The binder covers a largely hydrophobic, mostly helical surface of a DUF732 domain-containing protein from Geodermatophilus sabuli, together with loop residues at both ends of the target chain. None of these binders has been made or assayed, so all structures and effects on binding are predictions.

Target: MPIPAPGQTEAEARDEAYLRILAQRPNLSTDATRLFDLADVTCRGFVTGGTGEDVAADLLDRGLSGADASFVAALATYAYCPLFFEDVVYL

Starting antibody Fv: VH: EVQLVQSGAEVKKPGSSVKVSCKASGGIFLFLAISWVRQAPGQGLEWMGGYFQVLDAKNYAQKFQGRVTITADESTSTAYMELSSLRSEDTAVYYCARVRVLGFGHPNPFLGAILYWGQGTLVTVSS VL: DIQMTQSPSSLSASVGDRVTITCRASQSISNYLNWYQQKPGKAPKLLIYDASSLKSGVPSRFSGSGSGTDFTLTISSLQPEDFATYYCQQSYSLPLTFGQGTKLEIK

The two are predicted to dock like this:
Amino acid sequence: MPIPAPGQTEAEARDEAYLRILAQRPNLSTDATRLFDLADVTCRGFVTGGTGEDVAADLLDRGLSGADASFVAALATYAYCPLFFEDVVYL
Amino acid sequence: EVQLVQSGAEVKKPGSSVKVSCKASGGIFLFLAISWVRQAPGQGLEWMGGYFQVLDAKNYAQKFQGRVTITADESTSTAYMELSSLRSEDTAVYYCARVRVLGFGHPNPFLGAILYWGQGTLVTVSS
Amino acid sequence: DIQMTQSPSSLSASVGDRVTITCRASQSISNYLNWYQQKPGKAPKLLIYDASSLKSGVPSRFSGSGSGTDFTLTISSLQPEDFATYYCQQSYSLPLTFGQGTKLEIK
């Protein structure tokens, strides 16, 4: 669990950790709005009944490499929709 | 399924060290919370520690603090546990094990059920 | 450290029997209690997590109950393949700790 700094909420610490971990991937966008949109795509894909394979395909269609799509799906579910994390850890 | 395949059995002298490997396949390695658990012959199970790479989170049981080092190599999808200053009571089967993680909302990634276990590595410490 | 005490340490039962194994924690652990089966020469296998949740693929004759300090694993109708040692394990706090085991033998 990311530890909030003094004056930081848990949600803010989570968002910061999400961006910080993704920044280690050289081929991903550095635009925070786009990176949060990828998390929204991932979690809404599962909420609407998609499989891990469906979500991975949507991320590929958005221009991610296979490795980055798997990484983003795993991090987005871990951070924002953890009930679906086990559906993506096998990608 | 995630598979955890461990290195082979070892025979060691007291005072030496052992390093057991655990190769993971079928999952995204950085997102596998890997714990190490040992079992002395005819005895119960003992948690030693774990490592969750994506968060750079390590935890060691106090009993092993100072003697155990847990590391990982992402490029080979391999976790390692090294136990130093070996003594006869360290004779055991050593397991690597994947712990179920519950997301950023939970205080510690190692607080969970163990979903998958490696096949075990027998380490025998004898003079 | 949270101590986990299992009862009995061993038991013999016949195929078809209802078998109950208990596990007691030295302090409240809410429902953070997991059960494992281990056959000789094999790694443990998760049966039940969070006191009562059955892991996928585990036969429905296995069930778990309890919360706080007292927990029970039940096998409703014992089968020959249930010969094993059973362990409880708390996941409430680190270090993770296990019960000493219950060896189940067929009579």
């Amino acid at each position: 669990m990311p530890i909030p700094a003094p004056g930081q909420t848990e949600a803010e610490a989570r968002d910061e950790a999400y961006l910080r971990i993704l920044a280690q991937r050289p081929n991903l966008s550095t635009d925070a709005t786009r990176l949060f949109d990828l998390a929204d795509v991932t979690c809404r894909g599962f909420v609407t009944g998609g499989t891990g394979e469906d979500v991975a395909a949507d991320l590929l269609d958005r221009g991610l490499s296979g490795a980055d799509a798997s990484f983003v799906a795993a991090l987005a579910t871990y951070a924002y929709c953890p009930l679906f994390f086990e559906d993506v850890v096998y990608l | 399924e995630v598979q955890l395949v461990q290195s082979g059995a070892e025979v060691k002298k007291p005072g030496s060290s052992v390093k057991v490997s655990c190769k993971a396949s079928g999952g995204i390695f950085l997102f596998l919370a890997i714990s190490w658990v040992r079992q002395a012959p005819g005895q119960g199970l003992e948690w030693m520690g774990g490592y969750f790479q994506v968060l750079d989170a390590k935890n060691y049981a106090q009993k092993f603090q100072g003697r155990v080092t847990i590391t990982a190599d992402e490029s080979t999808s391999t976790a390692y546990m090294e136990l130093s200053s070996l003594r006869s009571e360290d004779t055991a089967v050593y397991y690597c094990a994947r712990v179920r993680v519950l997301g950023f909302g939970h205080p510690n990634p190692f607080l969970g059920a163990i979903l998958y276990w490696g096949q075990g590595t027998l380490v025998t410490v004898s003079s | 450290d949270i101590q986990m005490t299992q009862s009995p340490s061993s038991l013999s039962a016949s195929v078809g029997d209802r078998v109950t194994i208990t596990c007691r924690a030295s302090q409240s652990i809410s429902n953070y209690l997991n059960w494992y089966q281990q056959k000789p020469g094999k790694a443990p296998k998760l049966l039940i997590y969070d006191a009562s949740s059955l892991k996928s693929g585990v036969p429905s004759r296995f069930s778990g109950s309890g919360s706080g300090t007292d927990f029970t694993l039940t096998i409703s109708s014992l089968q020959p393949e249930d010969f094993a040692t059973y362990y409880c394990q708390q996941s409430y706090s680190l270090p993770l700790t296990f019960g000493q085991g219950t060896k189940l033998e067929i009579k």

Numbering is sequential along each chain. H: and L: mark the heavy and light chains, and target residues carry no prefix.

The starting contacts come from the heavy chain. CDR-H1 lies across the patch around Phe71, Phe85 and Val89, while CDR-H2 and CDR-H3 converge on Tyr78. Each design is built on the best so far, called the parent.

## Design 1: all three heavy-chain loops

H:Gly27 to Val, H:Phe31 to Leu, H:Phe52 to Asn and H:Pro109 to Met together score far below the parent. The model cannot place this binder reliably, leaving no new contacts to read. In the parent, H:Gly27 and H:Pro109 only graze the target, but H:Phe31 in CDR-H1 rests on Phe71, Ala74, Leu75 and Phe85, and H:Phe52 in CDR-H2 lies against Tyr78. Losing both rings is a plausible cause, though no replacement is isolated.

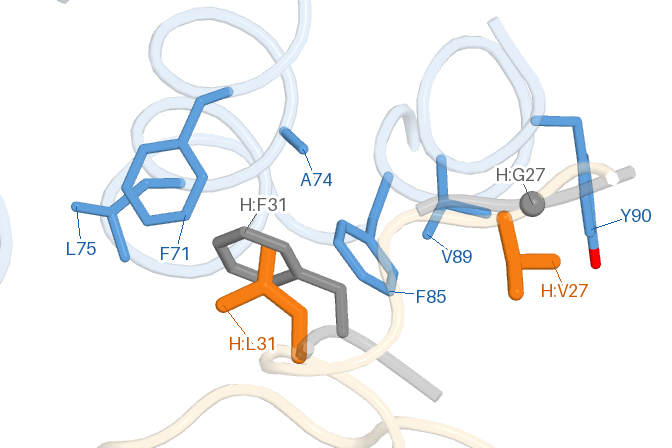
H:Phe31 to Leu and H:Gly27 to Val, with old side chains gray, new ones orange, and target residues, including Phe71, Phe85 and Val89, blue. These views use one predicted model apiece and draw its polar contacts as dashes; the text counts only contacts that most of the models share.

## Design 2: branched residues in CDR-H1

The calculation strongly disfavors H:Leu30 to Val with H:Phe31 to Ile. H:Val30 still reaches Phe71, whereas H:Ile31 loses it, keeping Ala74, Leu75 and Phe85. Elsewhere, H:Ile28 stops packing against Val89, and H:Phe104 against Ala17. The smaller, β-branched pair may change how the whole binder sits.

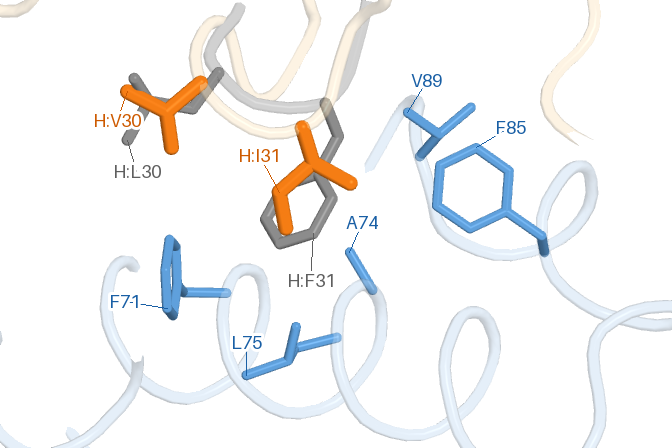
H:Phe31 to Ile and H:Leu30 to Val, with Phe71, Ala74, Leu75 and Phe85.

## Design 3: a charge in CDR-H2

H:Phe52 to Lys falls far below the parent, and no dependable binding geometry emerges. A flexible, charged side chain is probably a poor substitute for a flat, nonpolar ring against Tyr78.

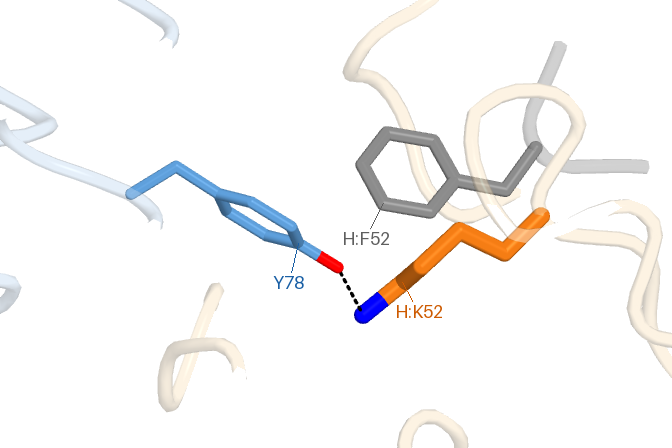
H:Phe52 to Lys beside Tyr78.

## Design 4: near the target's N-terminus

H:His106 to Tyr scores level with the parent and is not kept. This CDR-H3 residue goes from brushing Met1 to hydrogen bonding with it. The bond joins the two backbones, so it makes no direct use of the new ring.

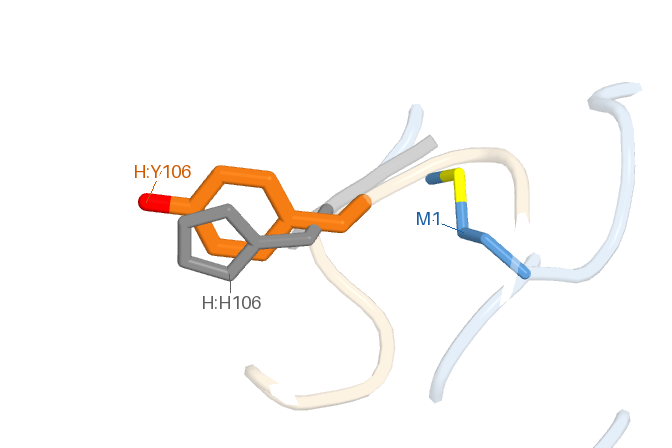
H:His106 to Tyr beside Met1.

## Design 5: methionine in CDR-H3

H:Phe104 to Met is favored by the calculation, and this design becomes the parent. Like the ring before it, methionine sits among Pro2, Arg14, Ala17, Tyr78 and Ala79, with a main-chain hydrogen bond to Tyr78. The unchanged contacts do not explain the gain, although a flexible hydrophobic chain may fit this pocket more comfortably.

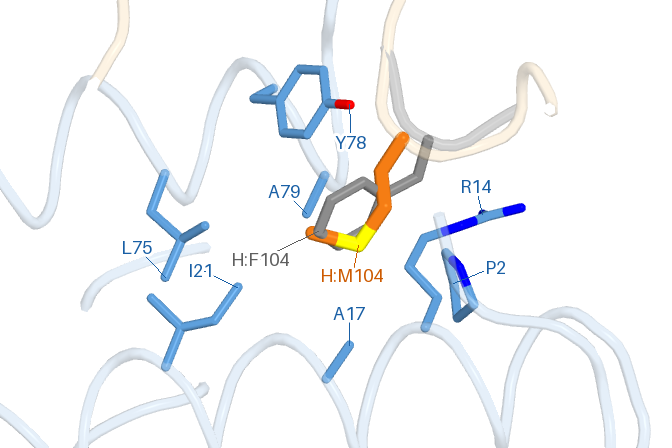
H:Phe104 to Met among Pro2, Arg14, Ala17, Tyr78 and Ala79.

## Design 6: the neighboring glycine

With H:Gly103 to Leu, the design scores far below the parent. Glycine only skims Tyr78 and Pro82. Leucine packs against Pro82, and H:Leu102 gains a backbone hydrogen bond to Tyr78, but H:Met104 loses its own bond to Tyr78 and its contact with Arg14. The added bulk seems to rearrange the loop at the expense of its anchor.

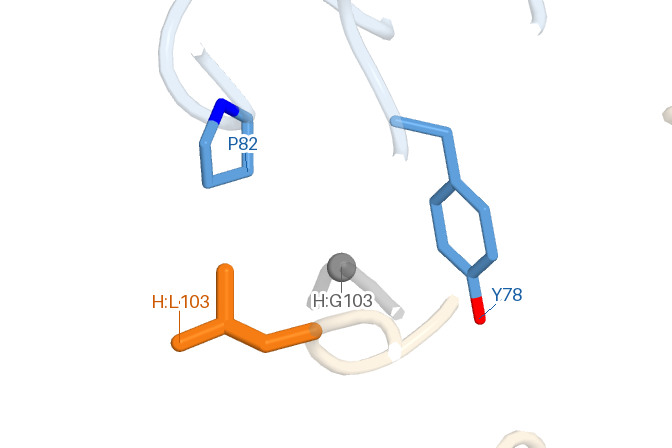
H:Gly103 to Leu with Tyr78 and Pro82.

## Design 7: a ring at H:102

H:Leu102 to Tyr is neither favored nor disfavored, so leucine stays. Both residues barely reach Pro82, suggesting that this CDR-H3 side chain contributes little to the interface.

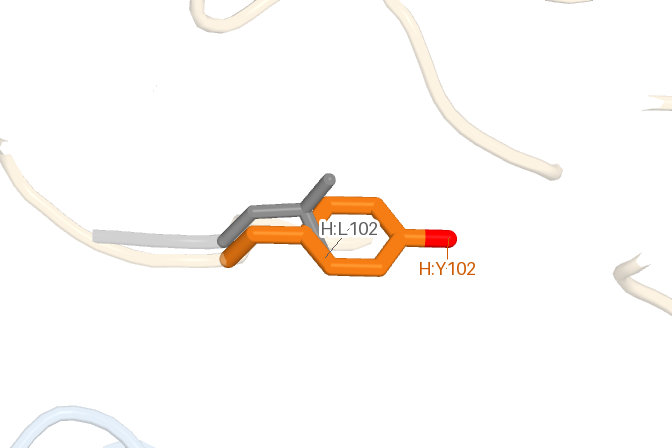
H:Leu102 to Tyr, with no target residue near enough to draw.

## Design 8: aromatics in CDR-H1, changes in CDR-H3

The combination of H:Gly27 to Phe, H:Phe31 to Trp, H:Pro107 to Val and H:Tyr116 to Asn is disfavored. H:Phe27 adds packing against Val89 and Tyr90, and H:Trp31 trades Phe71 for Tyr78 and Val89. Meanwhile, H:Val107 loosens the contact with Met1, and H:Asn116 gives up Tyr90. These losses may outweigh the new packing, but their shares cannot be separated.

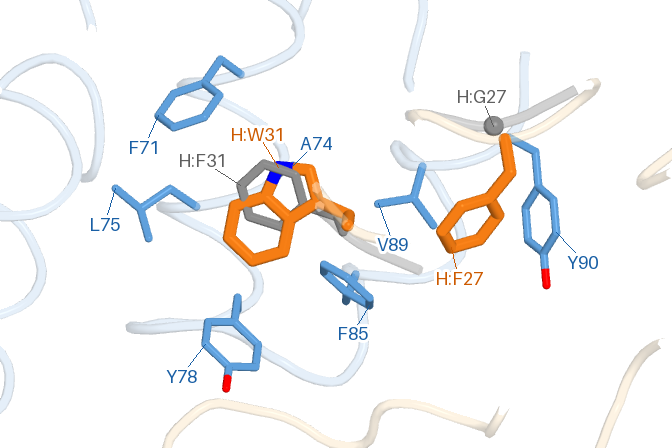
H:Phe31 to Trp and H:Gly27 to Phe, with Phe71, Tyr78, Val89 and Tyr90.

## Design 9: larger side chains

H:Gly26 to Val, H:Phe52 to Tyr, H:Met104 to Trp and H:Gly105 to Trp put the design far below the parent. Its placement on the target is uncertain. In the parent, H:Gly26 lightly touches Val89 and Tyr90, H:Phe52 meets Tyr78, and H:Gly105 grazes Arg14. Adjacent tryptophans could overfill the space around the methionine pocket, though the other replacements may also contribute.

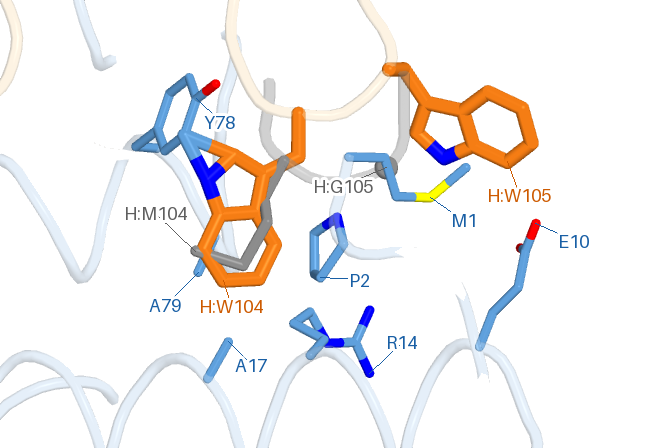
H:Met104 to Trp and H:Gly105 to Trp, with Pro2, Arg14, Ala17 and Tyr78.

## Design 10: an isomer and an alanine

H:Ile28 to Leu with H:His106 to Ala scores above the parent, and both are carried forward. In CDR-H1, H:Leu28 preserves the packing against Ser70 and Val89 and the main-chain bond to Val89. H:Ala106 gains a backbone bond to Met1. Tyrosine makes that bond in design 4 without benefit, so leucine's shape or alanine's small size may matter more.

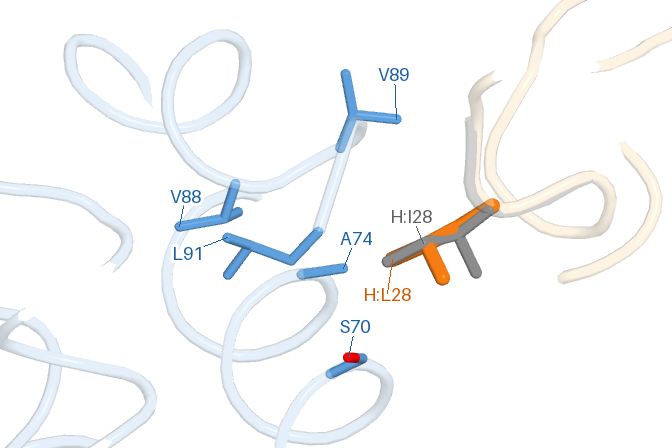
H:Ile28 to Leu with Ser70, Val88, Val89 and Leu91.

## Design 11: a polar exchange

H:Asn108 to Ser makes essentially no difference to the calculation and is not retained. Neither residue holds a lasting contact with the target from this CDR-H3 position.

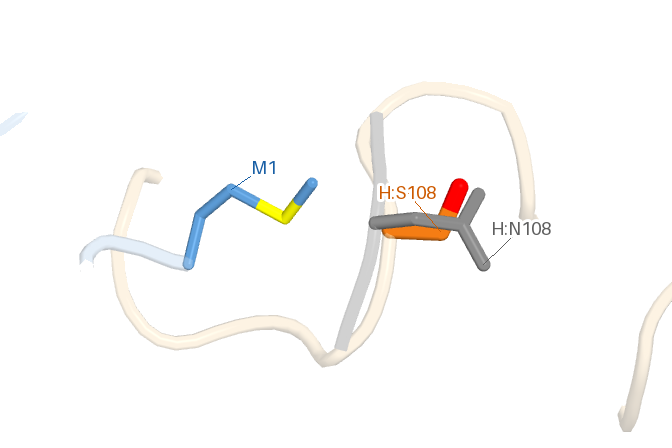
H:Asn108 to Ser, shown with Met1.

## Design 12: size and charge

Together, H:Leu30 to Val, H:Phe31 to Leu, H:Arg98 to Ile and H:Gly103 to Asp score below the parent. At the base of CDR-H3, removing arginine costs a salt bridge to Glu86 and a hydrogen bond to Tyr90, and H:Tyr116 also loses its bond to Tyr90. H:Val30 keeps Phe71, H:Leu31 loses Leu75, and H:Asp103 settles against Pro82.

New contacts appear, from H:Glu1 and H:Leu32 to Tyr90 and from H:Val54 to Ile21, but apparently do not compensate. The lost polar links are one likely cost among several.

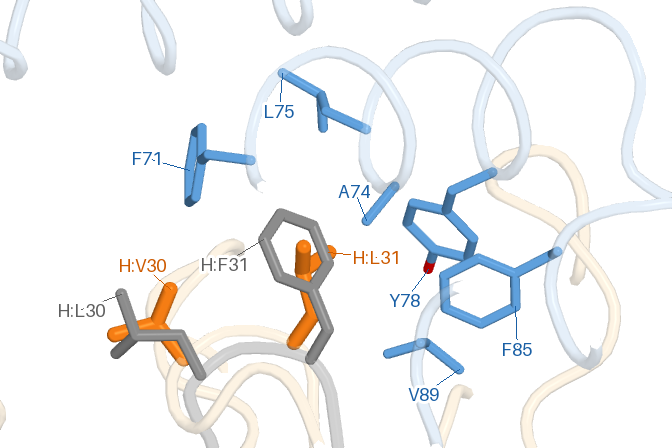
H:Phe31 to Leu and H:Leu30 to Val, with Phe71, Ala74, Leu75 and Phe85.

## Design 13: H:28 and the CDR-H3 loop

H:Leu28 to His, H:Gly103 to Leu, H:Gly105 to Phe and H:Tyr116 to Ile are heavily disfavored as a set. No trustworthy arrangement of the complex results. Leucine at H:103 is already costly alone in design 6. Altering the partners of Val89 and Tyr90, or adding bulk near Met1, may compound that.

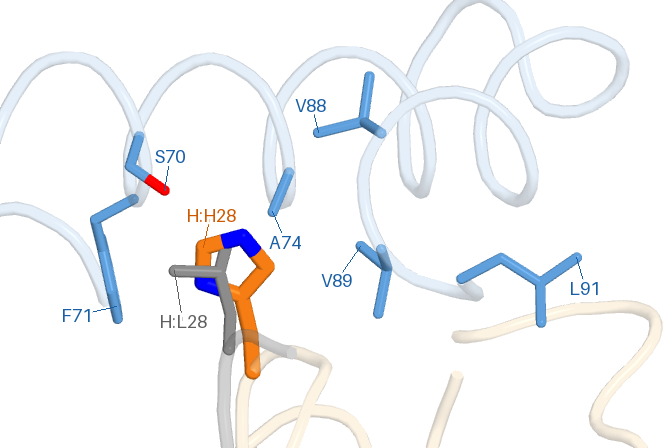
H:Leu28 to His with Ser70, Phe71 and Val89.

## Design 14: around the periphery

The calculation favors H:Gln53 to Pro, H:Lys58 to Thr, H:Gly105 to Ala and H:Ile114 to Met, and all four are kept. H:53 and H:58 in CDR-H2 and H:114 in CDR-H3 make no persistent target contact before or after. H:Ala105 brushes Arg14 as well as Met1, and H:Val54 now packs against Phe71. The adjacent proline might shape CDR-H2 to allow this, but the gain belongs to the group.

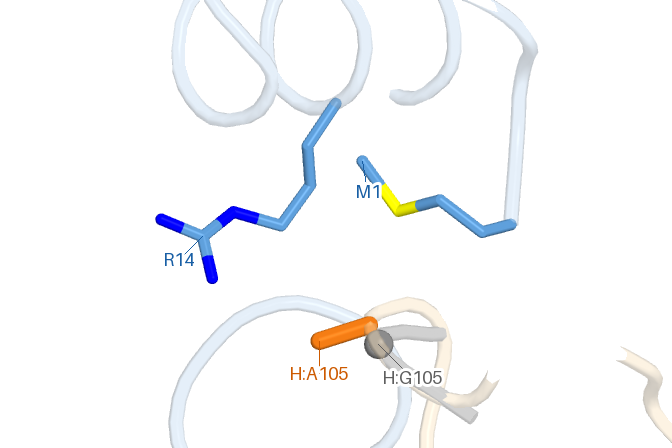
H:Gly105 to Ala with Met1 and Arg14.

## Design 15: an aliphatic residue in CDR-H2

H:Phe52 to Leu scores below the parent, so phenylalanine remains. Leucine still meets Tyr78, but H:Val54 loses Phe71. The ring may both cover Tyr78 and help position the rest of the loop.

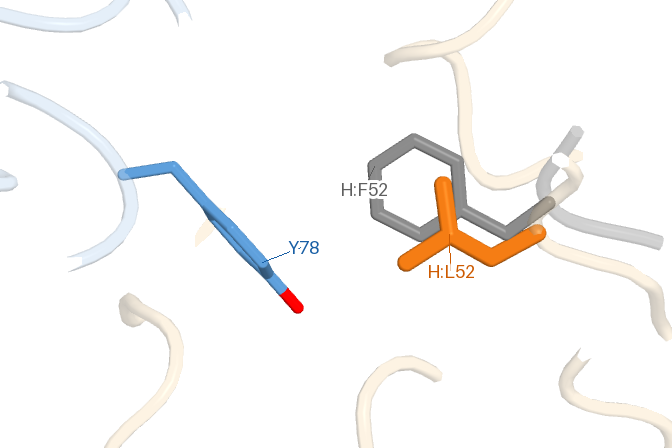
H:Phe52 to Leu beside Tyr78.

## What the predictions favor

Design 14 is the best overall and scores far above the start, with a confidently modelled interface. Its replacements leave it with H:Leu28, H:Pro53, H:Thr58, H:Met104, H:Ala105, H:Ala106 and H:Met114.

Final sequence: VH: EVQLVQSGAEVKKPGSSVKVSCKASGGLFLFLAISWVRQAPGQGLEWMGGYFPVLDATNYAQKFQGRVTITADESTSTAYMELSSLRSEDTAVYYCARVRVLGMAAPNPFLGAMLYWGQGTLVTVSS VL: DIQMTQSPSSLSASVGDRVTITCRASQSISNYLNWYQQKPGKAPKLLIYDASSLKSGVPSRFSGSGSGTDFTLTISSLQPEDFATYYCQQSYSLPLTFGQGTKLEIK

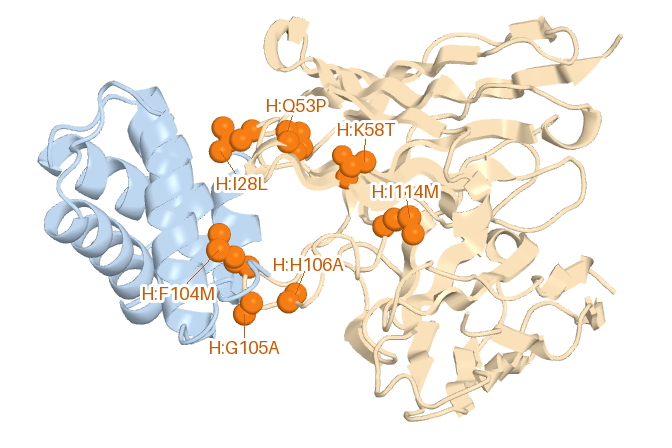
The final complex, with the target pale blue, the binder pale orange and side chains that differ from the start as orange spheres.

The predictions favor closely fitted hydrophobic side chains around Tyr78 and Phe71. The clearest preferences are phenylalanine over leucine or lysine at H:52, and methionine over phenylalanine at H:104. Glycine at H:103 appears to help that methionine keep its backbone bond to Tyr78. Aliphatic residues at H:28, H:30, H:54, H:55 and H:101 extend the nonpolar cover, while the backbones of H:28 and H:106 bond to Val89 and Met1.

The favored designs also retain H:Phe31 on the Phe71 and Phe85 patch, H:Arg98 opposite Glu86, and H:Tyr116 against Tyr90, although these are only varied in combinations. The calculations argue against charge at H:52, bulk at H:103 and, less certainly, large rings at H:105. Added packing tends to be disfavored when it comes at the price of these established contacts.